# An antibody Fv against a Methylobacterium DUF2188 domain-containing protein

Target sequence: MWILQWGDSTNRAGGQWNHEEHESSEKALAAAKTKLQMGLFAHAIHSPAGVQWMTGDEITNAVEQDEAVPTP

Starting antibody, heavy and light variable domains: VH: QVQLQQSGPEDVKPGASVKISCKASGYETFTKLNKWNWVKQSPGKGLEWLAHIEYDGSATYNPSLKSRATLTVDKSSSTVYLELRSLTSEDSSVYYCARLRELNFIKRMDYWGQGTTVTVSS VL: DIVMTQTPSSLPVSLGDQASISCRSSQSLLDDYGDNALEWYLQKPGQSPKLLIYKASSRASGVPDRFSGSGSGTDFTLKISRVEAEDLGIYYCFQLLETPYTFGAGTKLELK

In silico complex, binder last:
């Protein structure tokens, strides 16, 4: 399962994240976009191997400007 | 990609007012999270932040403007306006608009208009 | 107001040199999230400023990796590892922690 780490402003300030499981990298990134549209925080996306696939900056850039997404 | 297109040059006399515009175009998913900024650059001098306005019309001004400025936004045309009143020769400058994006708790001022030259001459 | 002090005011270089520009703020630029609200811009003659670095060290899209930003709190540095002709112009640091947002006075990067 792909893991989206996310939170609200309290989570961002405190460095604590909620985890959300997704079947694919595409679904995880789409869920991150939804969090950003709600004014929430997207911290990172991890692959099933536990490797960080996308940072918060990479997520933000990919969602806003349709920038290149790293290969899963 | 966002593009910011500003209105053309203005030649005015002391004591007059000007109203300059900045139109945003291009792809934007999160328009409501942007703050639209105005920045002044005087000849031979650096950059001075003047003000910003949010999508809902809430504006914040640099006290240096001494209440001589008004920012407005037209949502239907994606255009922001800066009105400067009671102009003096000190207001002769290039005025830039710039987008401040605040997304994912990250602020950056990433896109700038081409600038509008205002010349105040007696 | 947060005062931004930028040094040097002029930096003569040869192409291929490493360049280093300093920016110091009168108060910490760390926000509540541990990020520095500090940006670097390049303004080439006749052009608008262009964002190079945000959050003190993050490169904006399309900015070459020869540009790097470092520092935290009150002391910040922009480095160019190998200066190219397209890098010439005036560099500004900028704080956006609190209004009024403020710029440094600029550093002119120019050929010897």
């Amino acid at each position: 399962m792909w893991i989206l780490q996310w939170g609200d402003s309290t989570n961002r300030a405190g460095g604590q994240w909620n985890h959300e499981e997704h079947e694919s990298s595409e679904k995880a990134l789409a869920a991150a976009k939804t969090k950003l549209q709600m004014g929430l925080f997207a911290h990172a996306i991890h692959s099933p191997a536990g490797v960080q696939w996308m940072t918060g900056d990479e997520i933000t850039n990919a969602v806003e400007q349709d920038e290149a997404v790293p290969t899963p | 990609q966002v593009q910011l297109q500003q209105s053309g040059p203005e030649d005015v006399k002391p004591g007059a007012s000007v109203k300059i515009s900045c139109k945003a175009s291009g792809y934007e998913t999160f328009t409501k999270l942007n703050k639209w900024n105005w920045v002044k650059q005087s000849p031979g001098k650096g950059l001075e932040w003047l003000a910003h306005i949010e999508y809902d019309g809430s504006a914040t001004y640099n006290p240096s403007l001494k209440s001589r400025a008004t920012l407005t936004v037209d949502k239907s045309s994606s255009t922001v306006y800066l009105e400067l009143r009671s102009l003096t020769s000190e207001d002769s400058s290039v005025y830039y608009c710039a987008r401040l994006r605040e997304l994912n708790f990250i602020k950056r001022m990433d896109y700038w208009g081409q600038g509008t030259t205002v010349t105040v001459s007696s | 107001d947060i005062v931004m002090t930028q040094t040097p005011s002029s930096l003569p270089v040869s192409l291929g040199d490493q360049a280093s520009i300093s920016c110091r703020s009168s108060q910490s630029l760390l926000d509540d999230y541990g990020d520095n609200a500090l940006e670097w811009y390049l303004q080439k003659p006749g052009q608008s400023p262009k964002l190079l670095i945000y959050k003190a060290s993050s490169r904006a899209s399309g900015v070459p990796d020869r540009f790097s930003g470092s520092g935290s709190g009150t002391d910040f540095t922009l480095k160019i590892s190998r200066v190219e002709a397209e890098d010439l112009g005036i560099y500004y640091c900028f704080q956006l922690l609190e209004t009024p947002y403020t710029f440094g006075a600029g550093t002119k990067l120019e050929l010897k």

The site was largely helical. The target offered hydrophobic Leu36 and Val63 near polar Gln37 and Thr60, a strand carrying Phe41 and Ala42, the acidic residues Asp57, Glu64 and Glu67, and basic Arg12. The heavy-chain CDR-H3 loop made most of the starting contacts, with CDR-H1 and the light chain alongside. Residues are numbered sequentially along each chain.

All structures and outcomes here are computed predictions, untested by experiment. Each trial applied one or two swaps to the best design so far, called the parent.

## The CDR-H3 tip and CDR-L1

Trial 1 combined heavy-chain Leu103→Phe with light-chain Tyr33→Ile. The leucine had rested against target Leu36, Thr60 and Glu64, while the tyrosine touched Arg12 and Ala13 and made a backbone hydrogen bond with Arg12. Predicted binding suffered badly. The complex could not be placed reliably, so crowding by the larger ring and loss of the tyrosine both remained possible causes.

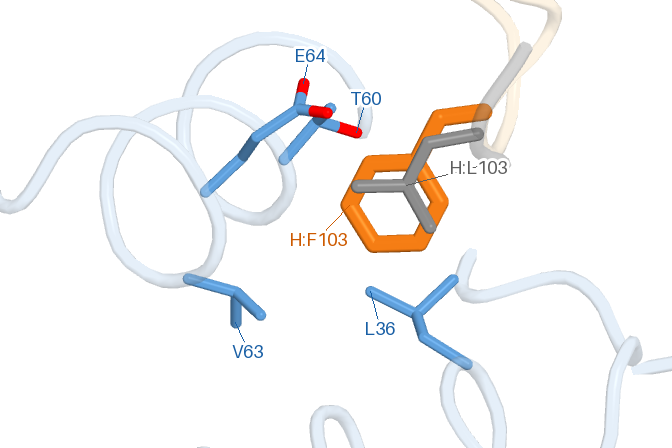
Heavy-chain Leu103→Phe beside target Leu36, Thr60, Val63 and Glu64, with the old side chain gray, the new one orange and the target's residues blue. In every panel, a dashed line is a polar contact in that particular model; only those that persist from model to model count as bonds in the text.

Trial 2 made the swap heavy-chain Phe105→Asn, replacing a ring that lay against target Ser9 and Phe41. The model expected improved binding, and this design became the parent. Asparagine still touched Phe41 and now met Arg12, while heavy-chain Ile106 gained contact with target Thr60, though a few neighbouring contacts lapsed. A small polar amide probably suited the arginine's surroundings better than a bulky ring.

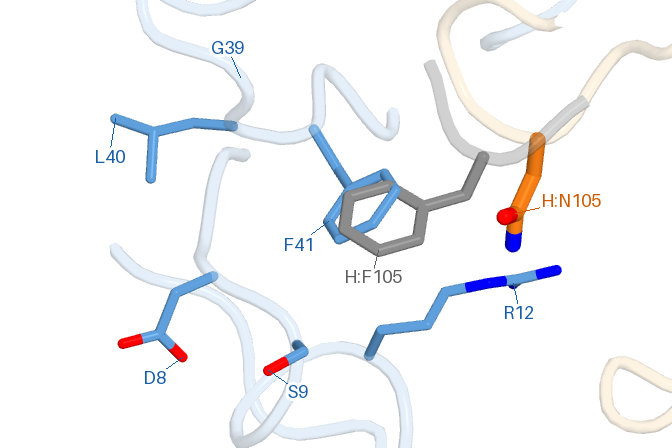
Heavy-chain Phe105→Asn near target Ser9, Arg12 and Phe41.

## CDR-H1 and outlying positions

Trial 3 tested heavy-chain Thr29→Ile. In the parent, threonine touched target Gln37 and Glu67 and hydrogen-bonded to the latter. The variant was predicted to bind less avidly and was set aside. Isoleucine only grazed the surface, and heavy-chain Arg108 lost a salt bridge to target Glu64. Both side chains branch at the first carbon, so the missing hydroxyl or the added bulk likely mattered.

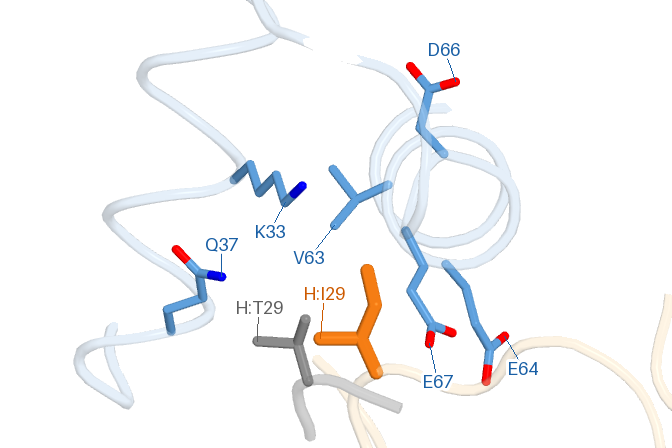
Heavy-chain Thr29→Ile near target Lys33, Gln37, Val63, Glu64 and Glu67.

Trial 4 paired heavy-chain Gly26→Pro with light-chain Asp32→Ser. The glycine had brushed target Pro70, and the aspartate had no lasting contact. According to the prediction, the pair made the antibody much worse at holding the target. Neither new residue engaged it. Proline may have strained the loop's backbone, but the two swaps could not be separated.

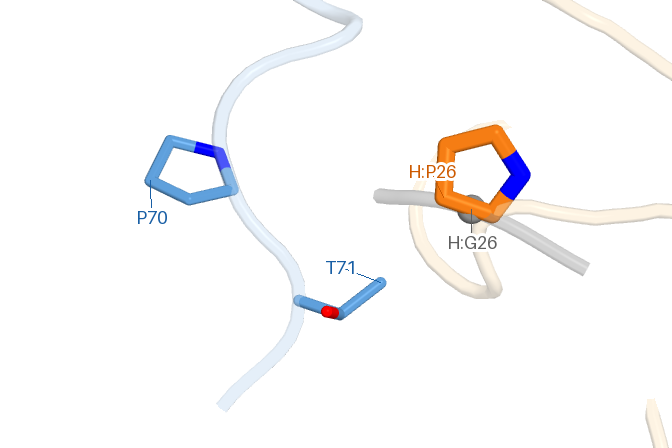
Heavy-chain Gly26→Pro near target Pro70 and Thr71.

Trial 5 joined heavy-chain Thr29→Ile, at the contact with target Gln37 and Glu67, to heavy-chain Ser58→Asp, which lay clear of the target. For modelled binding, the combination was harmful. Isoleucine again made only glancing contact, and the aspartate found no partner. The loss resembled that from the isoleucine alone, with no sign of rescue.

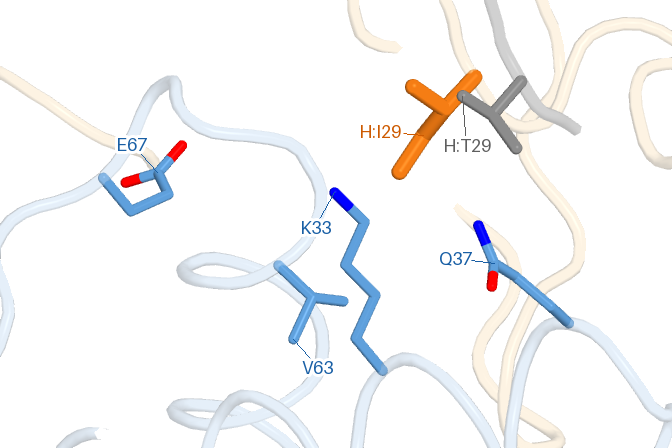
Heavy-chain Thr29→Ile beside target Lys33, Gln37, Val63 and Glu67.

## Around target Asp57, Glu64 and Ala68

Trial 6 introduced light-chain Lys55→Gly, where the lysine had formed a salt bridge with target Asp57. The predicted effect was weaker binding, so the lysine stayed. Glycine could not reach the target, and new heavy-chain contacts elsewhere apparently failed to repay the lost charge pair.

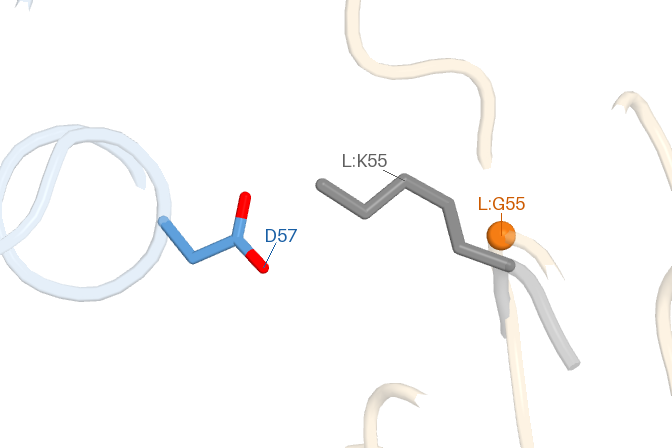
Light-chain Lys55→Gly opposite target Asp57.

Trial 7 combined heavy-chain Asp110→Asn with light-chain Leu96→Asn. The aspartate had sat close to target Glu64, negative beside negative, while the leucine was not in steady contact. Predicted binding improved, and both swaps entered the parent. Asn110 just brushed Glu64, and Asn96 stayed off the target. Asparagine keeps aspartate's shape without its charge, so relief of repulsion was plausible, though this trial alone could not assign credit.

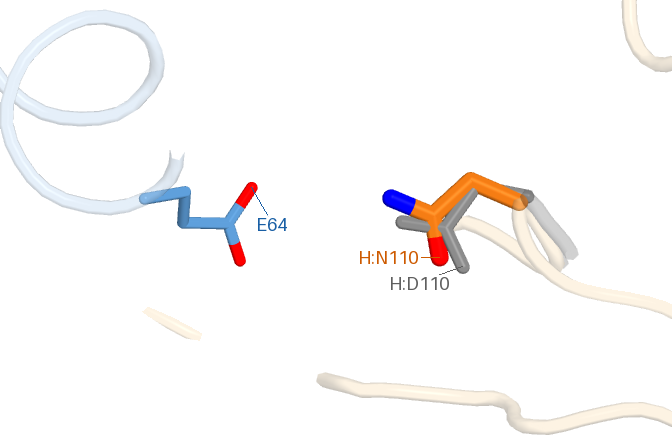
Heavy-chain Asp110→Asn next to target Glu64.

Trial 8 tested heavy-chain Gly26→Arg, at a position with no steady target contact in this parent. The model expected better binding, and the swap was carried forward. Arginine lay against target Ala68, and the neighbouring heavy-chain Glu28 and Thr29 gained contacts with target Glu67, including a backbone hydrogen bond from Thr29. The long side chain may have helped seat the loop. Its positive charge suited an acidic region, although it formed no salt bridge.

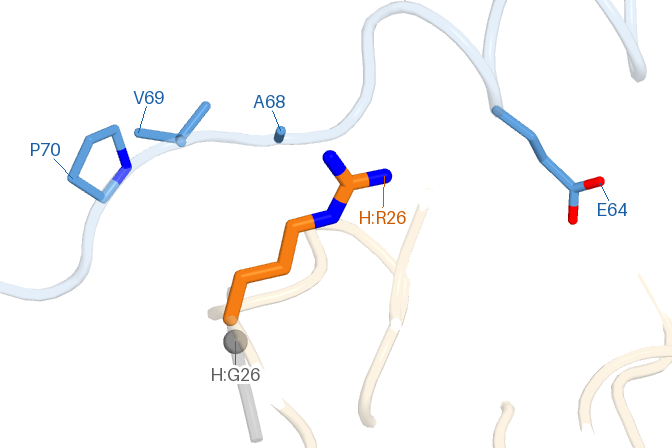
Heavy-chain Gly26→Arg near target Glu64, Ala68, Val69 and Pro70.

## CDR-H3 against the helices

Trial 9 made the swap heavy-chain Leu103→Asn, where leucine touched target Leu36, Thr60 and Glu64. The variant was predicted to bind far less avidly. Asparagine hydrogen-bonded to Glu64 but no longer touched Leu36, and heavy-chain Arg99 lost its salt bridge to Glu64. A new hydrogen bond seemed poor compensation for uncovering a hydrophobic patch.

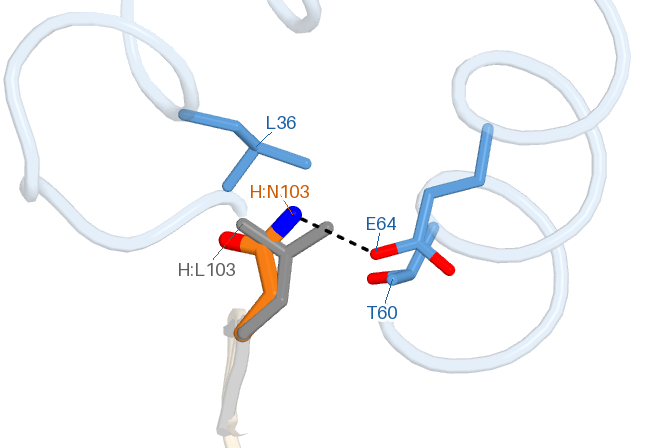
Heavy-chain Leu103→Asn among target Leu36, Thr60 and Glu64.

Trial 10 tried heavy-chain Arg108→Tyr. The arginine had hydrogen-bonded to target Asn61 and formed a salt bridge with Glu64. By the prediction, the antibody became much worse at holding the target. Tyrosine only skimmed those residues, probably because a rigid, neutral ring could not replace a flexible, positively charged hydrogen-bond donor.

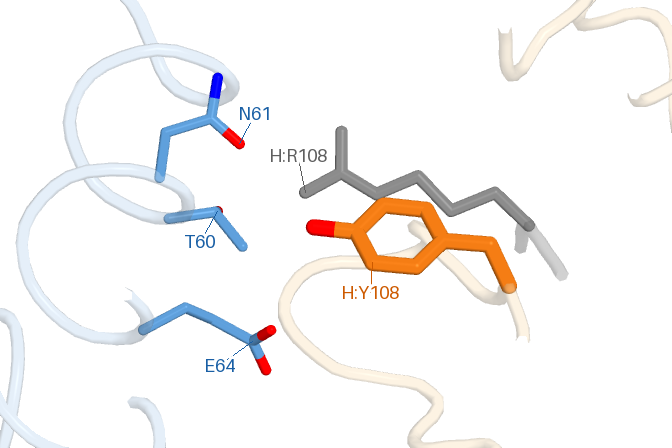
Heavy-chain Arg108→Tyr near target Thr60, Asn61 and Glu64.

## The light-chain flank

Trial 11 examined light-chain Tyr33→Phe, at the ring resting on target Arg12. For predicted binding, the swap was essentially inconsequential, and the parent was kept. Phenylalanine made the same contact, suggesting that the hydroxyl contributed little.

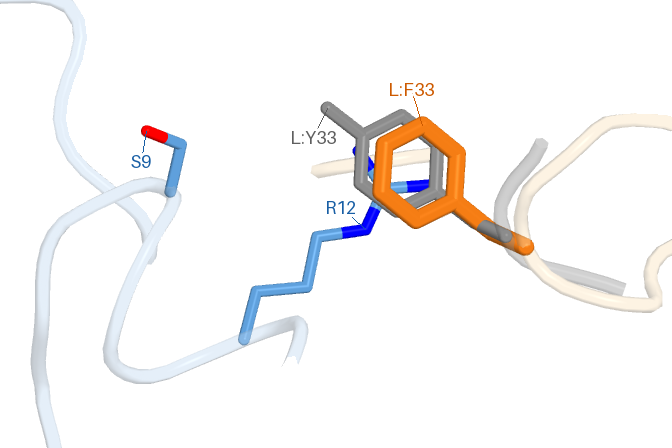
Light-chain Tyr33→Phe beside target Ser9 and Arg12.

Trial 12 introduced light-chain Tyr54→Pro, replacing a framework residue that hydrogen-bonded to target Asp57. Binding was expected to become much weaker. Proline made no lasting contact, and heavy-chain CDR-H1 also lost contacts with target Gln37 and Glu67. Besides removing the hydrogen bond, proline may have distorted the framework and altered how the antibody sat.

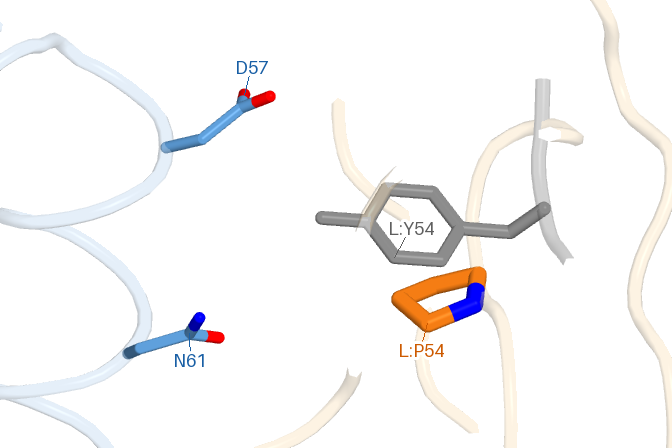
Light-chain Tyr54→Pro near target Asp57 and Asn61.

## Along CDR-H3

Trial 13 paired heavy-chain Arg99→Gly with heavy-chain Asn105→Ser. The arginine had formed a salt bridge with target Glu64, while the asparagine touched Phe41 and Arg12 and, in this parent, hydrogen-bonded to Arg12. Computed binding suffered. Serine preserved the asparagine's contacts, but glycine made none and the antibody shifted on the target. The missing salt bridge was the likelier cause, though neither swap was tested alone.

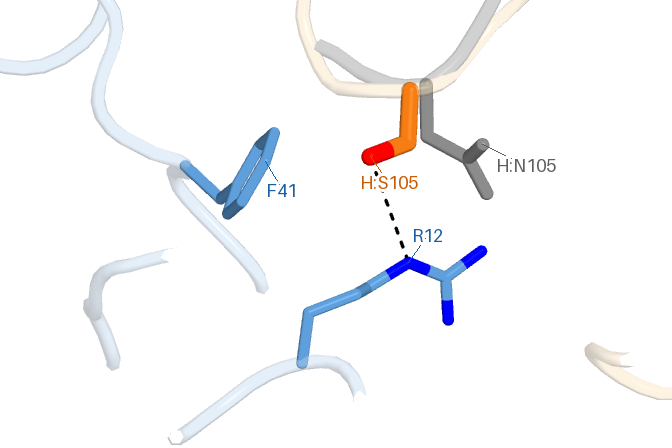
Heavy-chain Asn105→Ser beside target Arg12 and Phe41.

Trial 14 tested heavy-chain Leu103→Val, again at the contact with target Leu36, Thr60 and Glu64. The model expected greatly diminished binding. Valine kept Leu36 and Thr60 but missed Glu64, and CDR-H1 lost backbone hydrogen bonds with target Glu67. Hydrophobicity alone was apparently insufficient, and leucine's length and shape seemed to matter too.

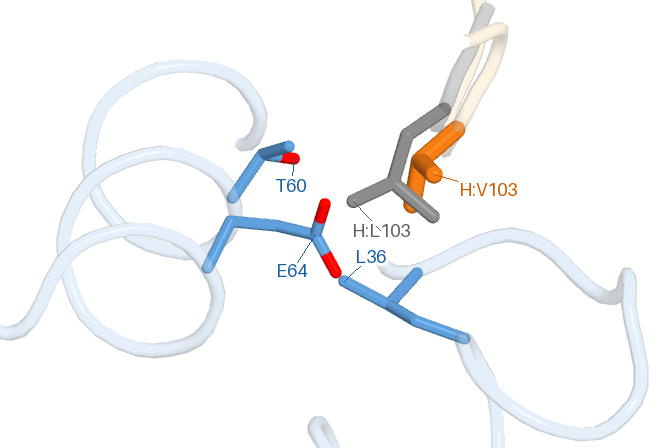
Heavy-chain Leu103→Val among target Leu36, Thr60 and Glu64.

Trial 15 applied heavy-chain Asn110→Asp, returning the starting residue to a position that lightly touched target Glu64. The variant was predicted to bind much less avidly. Two negative charges were neighbours again, with no other change in contacts. This isolated position 110 and supported relief of repulsion as the explanation for trial 7, leaving the value of light-chain Asn96 unknown.

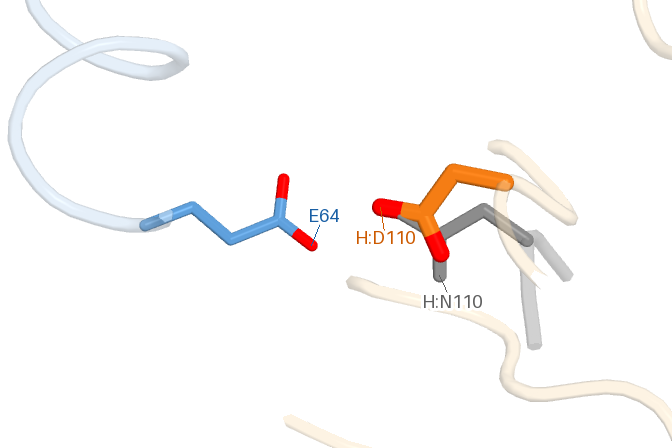
Heavy-chain Asn110→Asp next to target Glu64.

Trial 16 made the swap heavy-chain Asn104→Gly. The asparagine had touched target Leu36, Ala42 and Thr60, hydrogen-bonding to Thr60 and to the backbone of Ala42 and Gly56. The prediction was an antibody worse at holding the target. Glycine made only faint contacts and none of those bonds. The amide, both donor and acceptor, had probably anchored the loop between strand and helix.

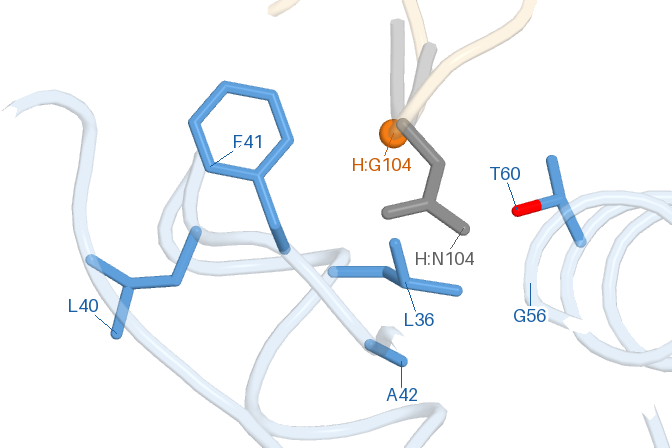
Heavy-chain Asn104→Gly near target Leu36, Phe41, Ala42, Gly56 and Thr60.

## Partners of target Glu64, Arg12 and Glu67

Trial 17 combined heavy-chain Arg108→Trp with light-chain Tyr33→Phe. The arginine had bonded to target Asn61 and Glu64, and the tyrosine had rested on Arg12. For modelled binding, the pair was very harmful. Phenylalanine kept its contact, while tryptophan lay against Glu64 without either of arginine's bonds. Since the light-chain swap alone had been neutral, losing the arginine was the probable cause.

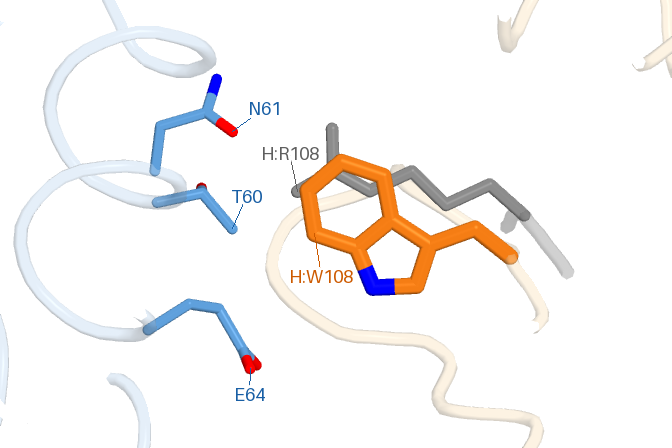
Heavy-chain Arg108→Trp near target Thr60, Asn61 and Glu64.

Trial 18 tried heavy-chain Glu28→Val. The glutamate had lain against target Glu67 despite their shared negative charge. The predicted effect was much weaker binding. Valine scarcely reached Glu67, and heavy-chain Thr29, Phe30 and Leu103 each lost a contact, although new polar bonds appeared elsewhere. Glutamate may have supported the loop's shape, but the contacts did not fully explain the size of the loss.

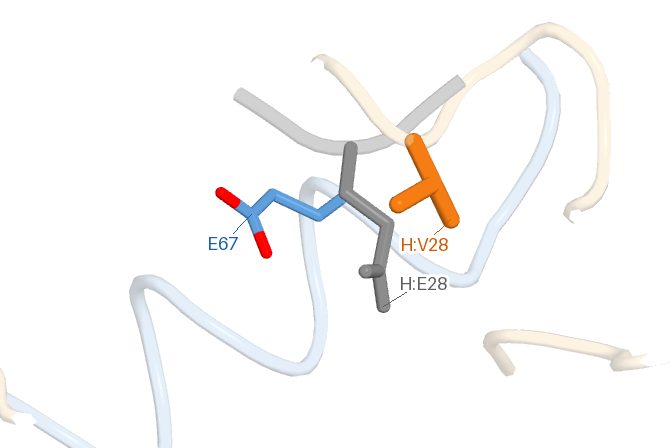
Heavy-chain Glu28→Val beside target Glu67.

## What the target wants

The best design was the one from trial 8, carrying heavy-chain Gly26→Arg, Phe105→Asn and Asp110→Asn, plus light-chain Leu96→Asn. It was predicted to bind far better than the start, with a confidently modelled interface.

Final antibody: VH: QVQLQQSGPEDVKPGASVKISCKASRYETFTKLNKWNWVKQSPGKGLEWLAHIEYDGSATYNPSLKSRATLTVDKSSSTVYLELRSLTSEDSSVYYCARLRELNNIKRMNYWGQGTTVTVSS VL: DIVMTQTPSSLPVSLGDQASISCRSSQSLLDDYGDNALEWYLQKPGQSPKLLIYKASSRASGVPDRFSGSGSGTDFTLKISRVEAEDLGIYYCFQNLETPYTFGAGTKLELK

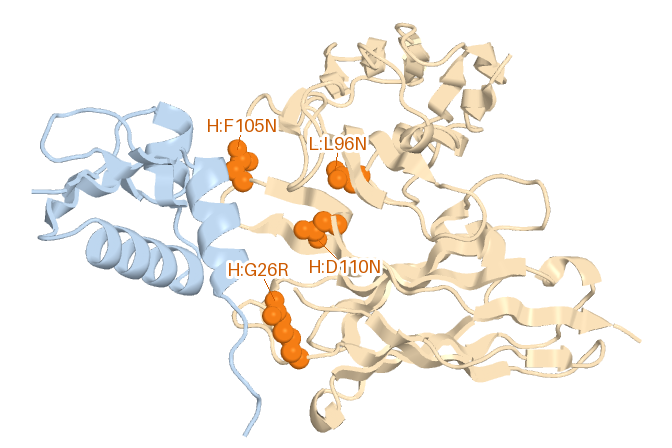
The whole final complex, with the target pale blue, the antibody pale orange and side chains that differ from the start as orange spheres.

The predictions favored positive charges and hydrogen-bond donors facing the target's acids. Heavy-chain Arg99, Arg101 and Arg108 met target Glu64, with neutral Asn110 nearby, while light-chain Tyr54 and Lys55 held target Asp57. At the heavy-chain CDR-H3 tip, they favored leucine at 103 against target Leu36, an amide at 104 reaching the target's backbone, and a small polar residue at 105 beside Arg12. Along the target's Gln37, Glu67 and Ala68, the preferred heavy-chain residues were Arg26, Glu28 and Thr29, with Phe30 adding hydrophobic contact that no trial tested. Either tyrosine or phenylalanine served at light-chain 33.

The predictions argued against an acid at heavy-chain 110, aromatic rings at 108, a shorter or polar residue at 103, and glycine or proline in place of side chains that bonded to the target. Removing a like charge was not enough in itself: the model preferred the shape-preserving amide at heavy-chain 110, but kept glutamate over valine at 28.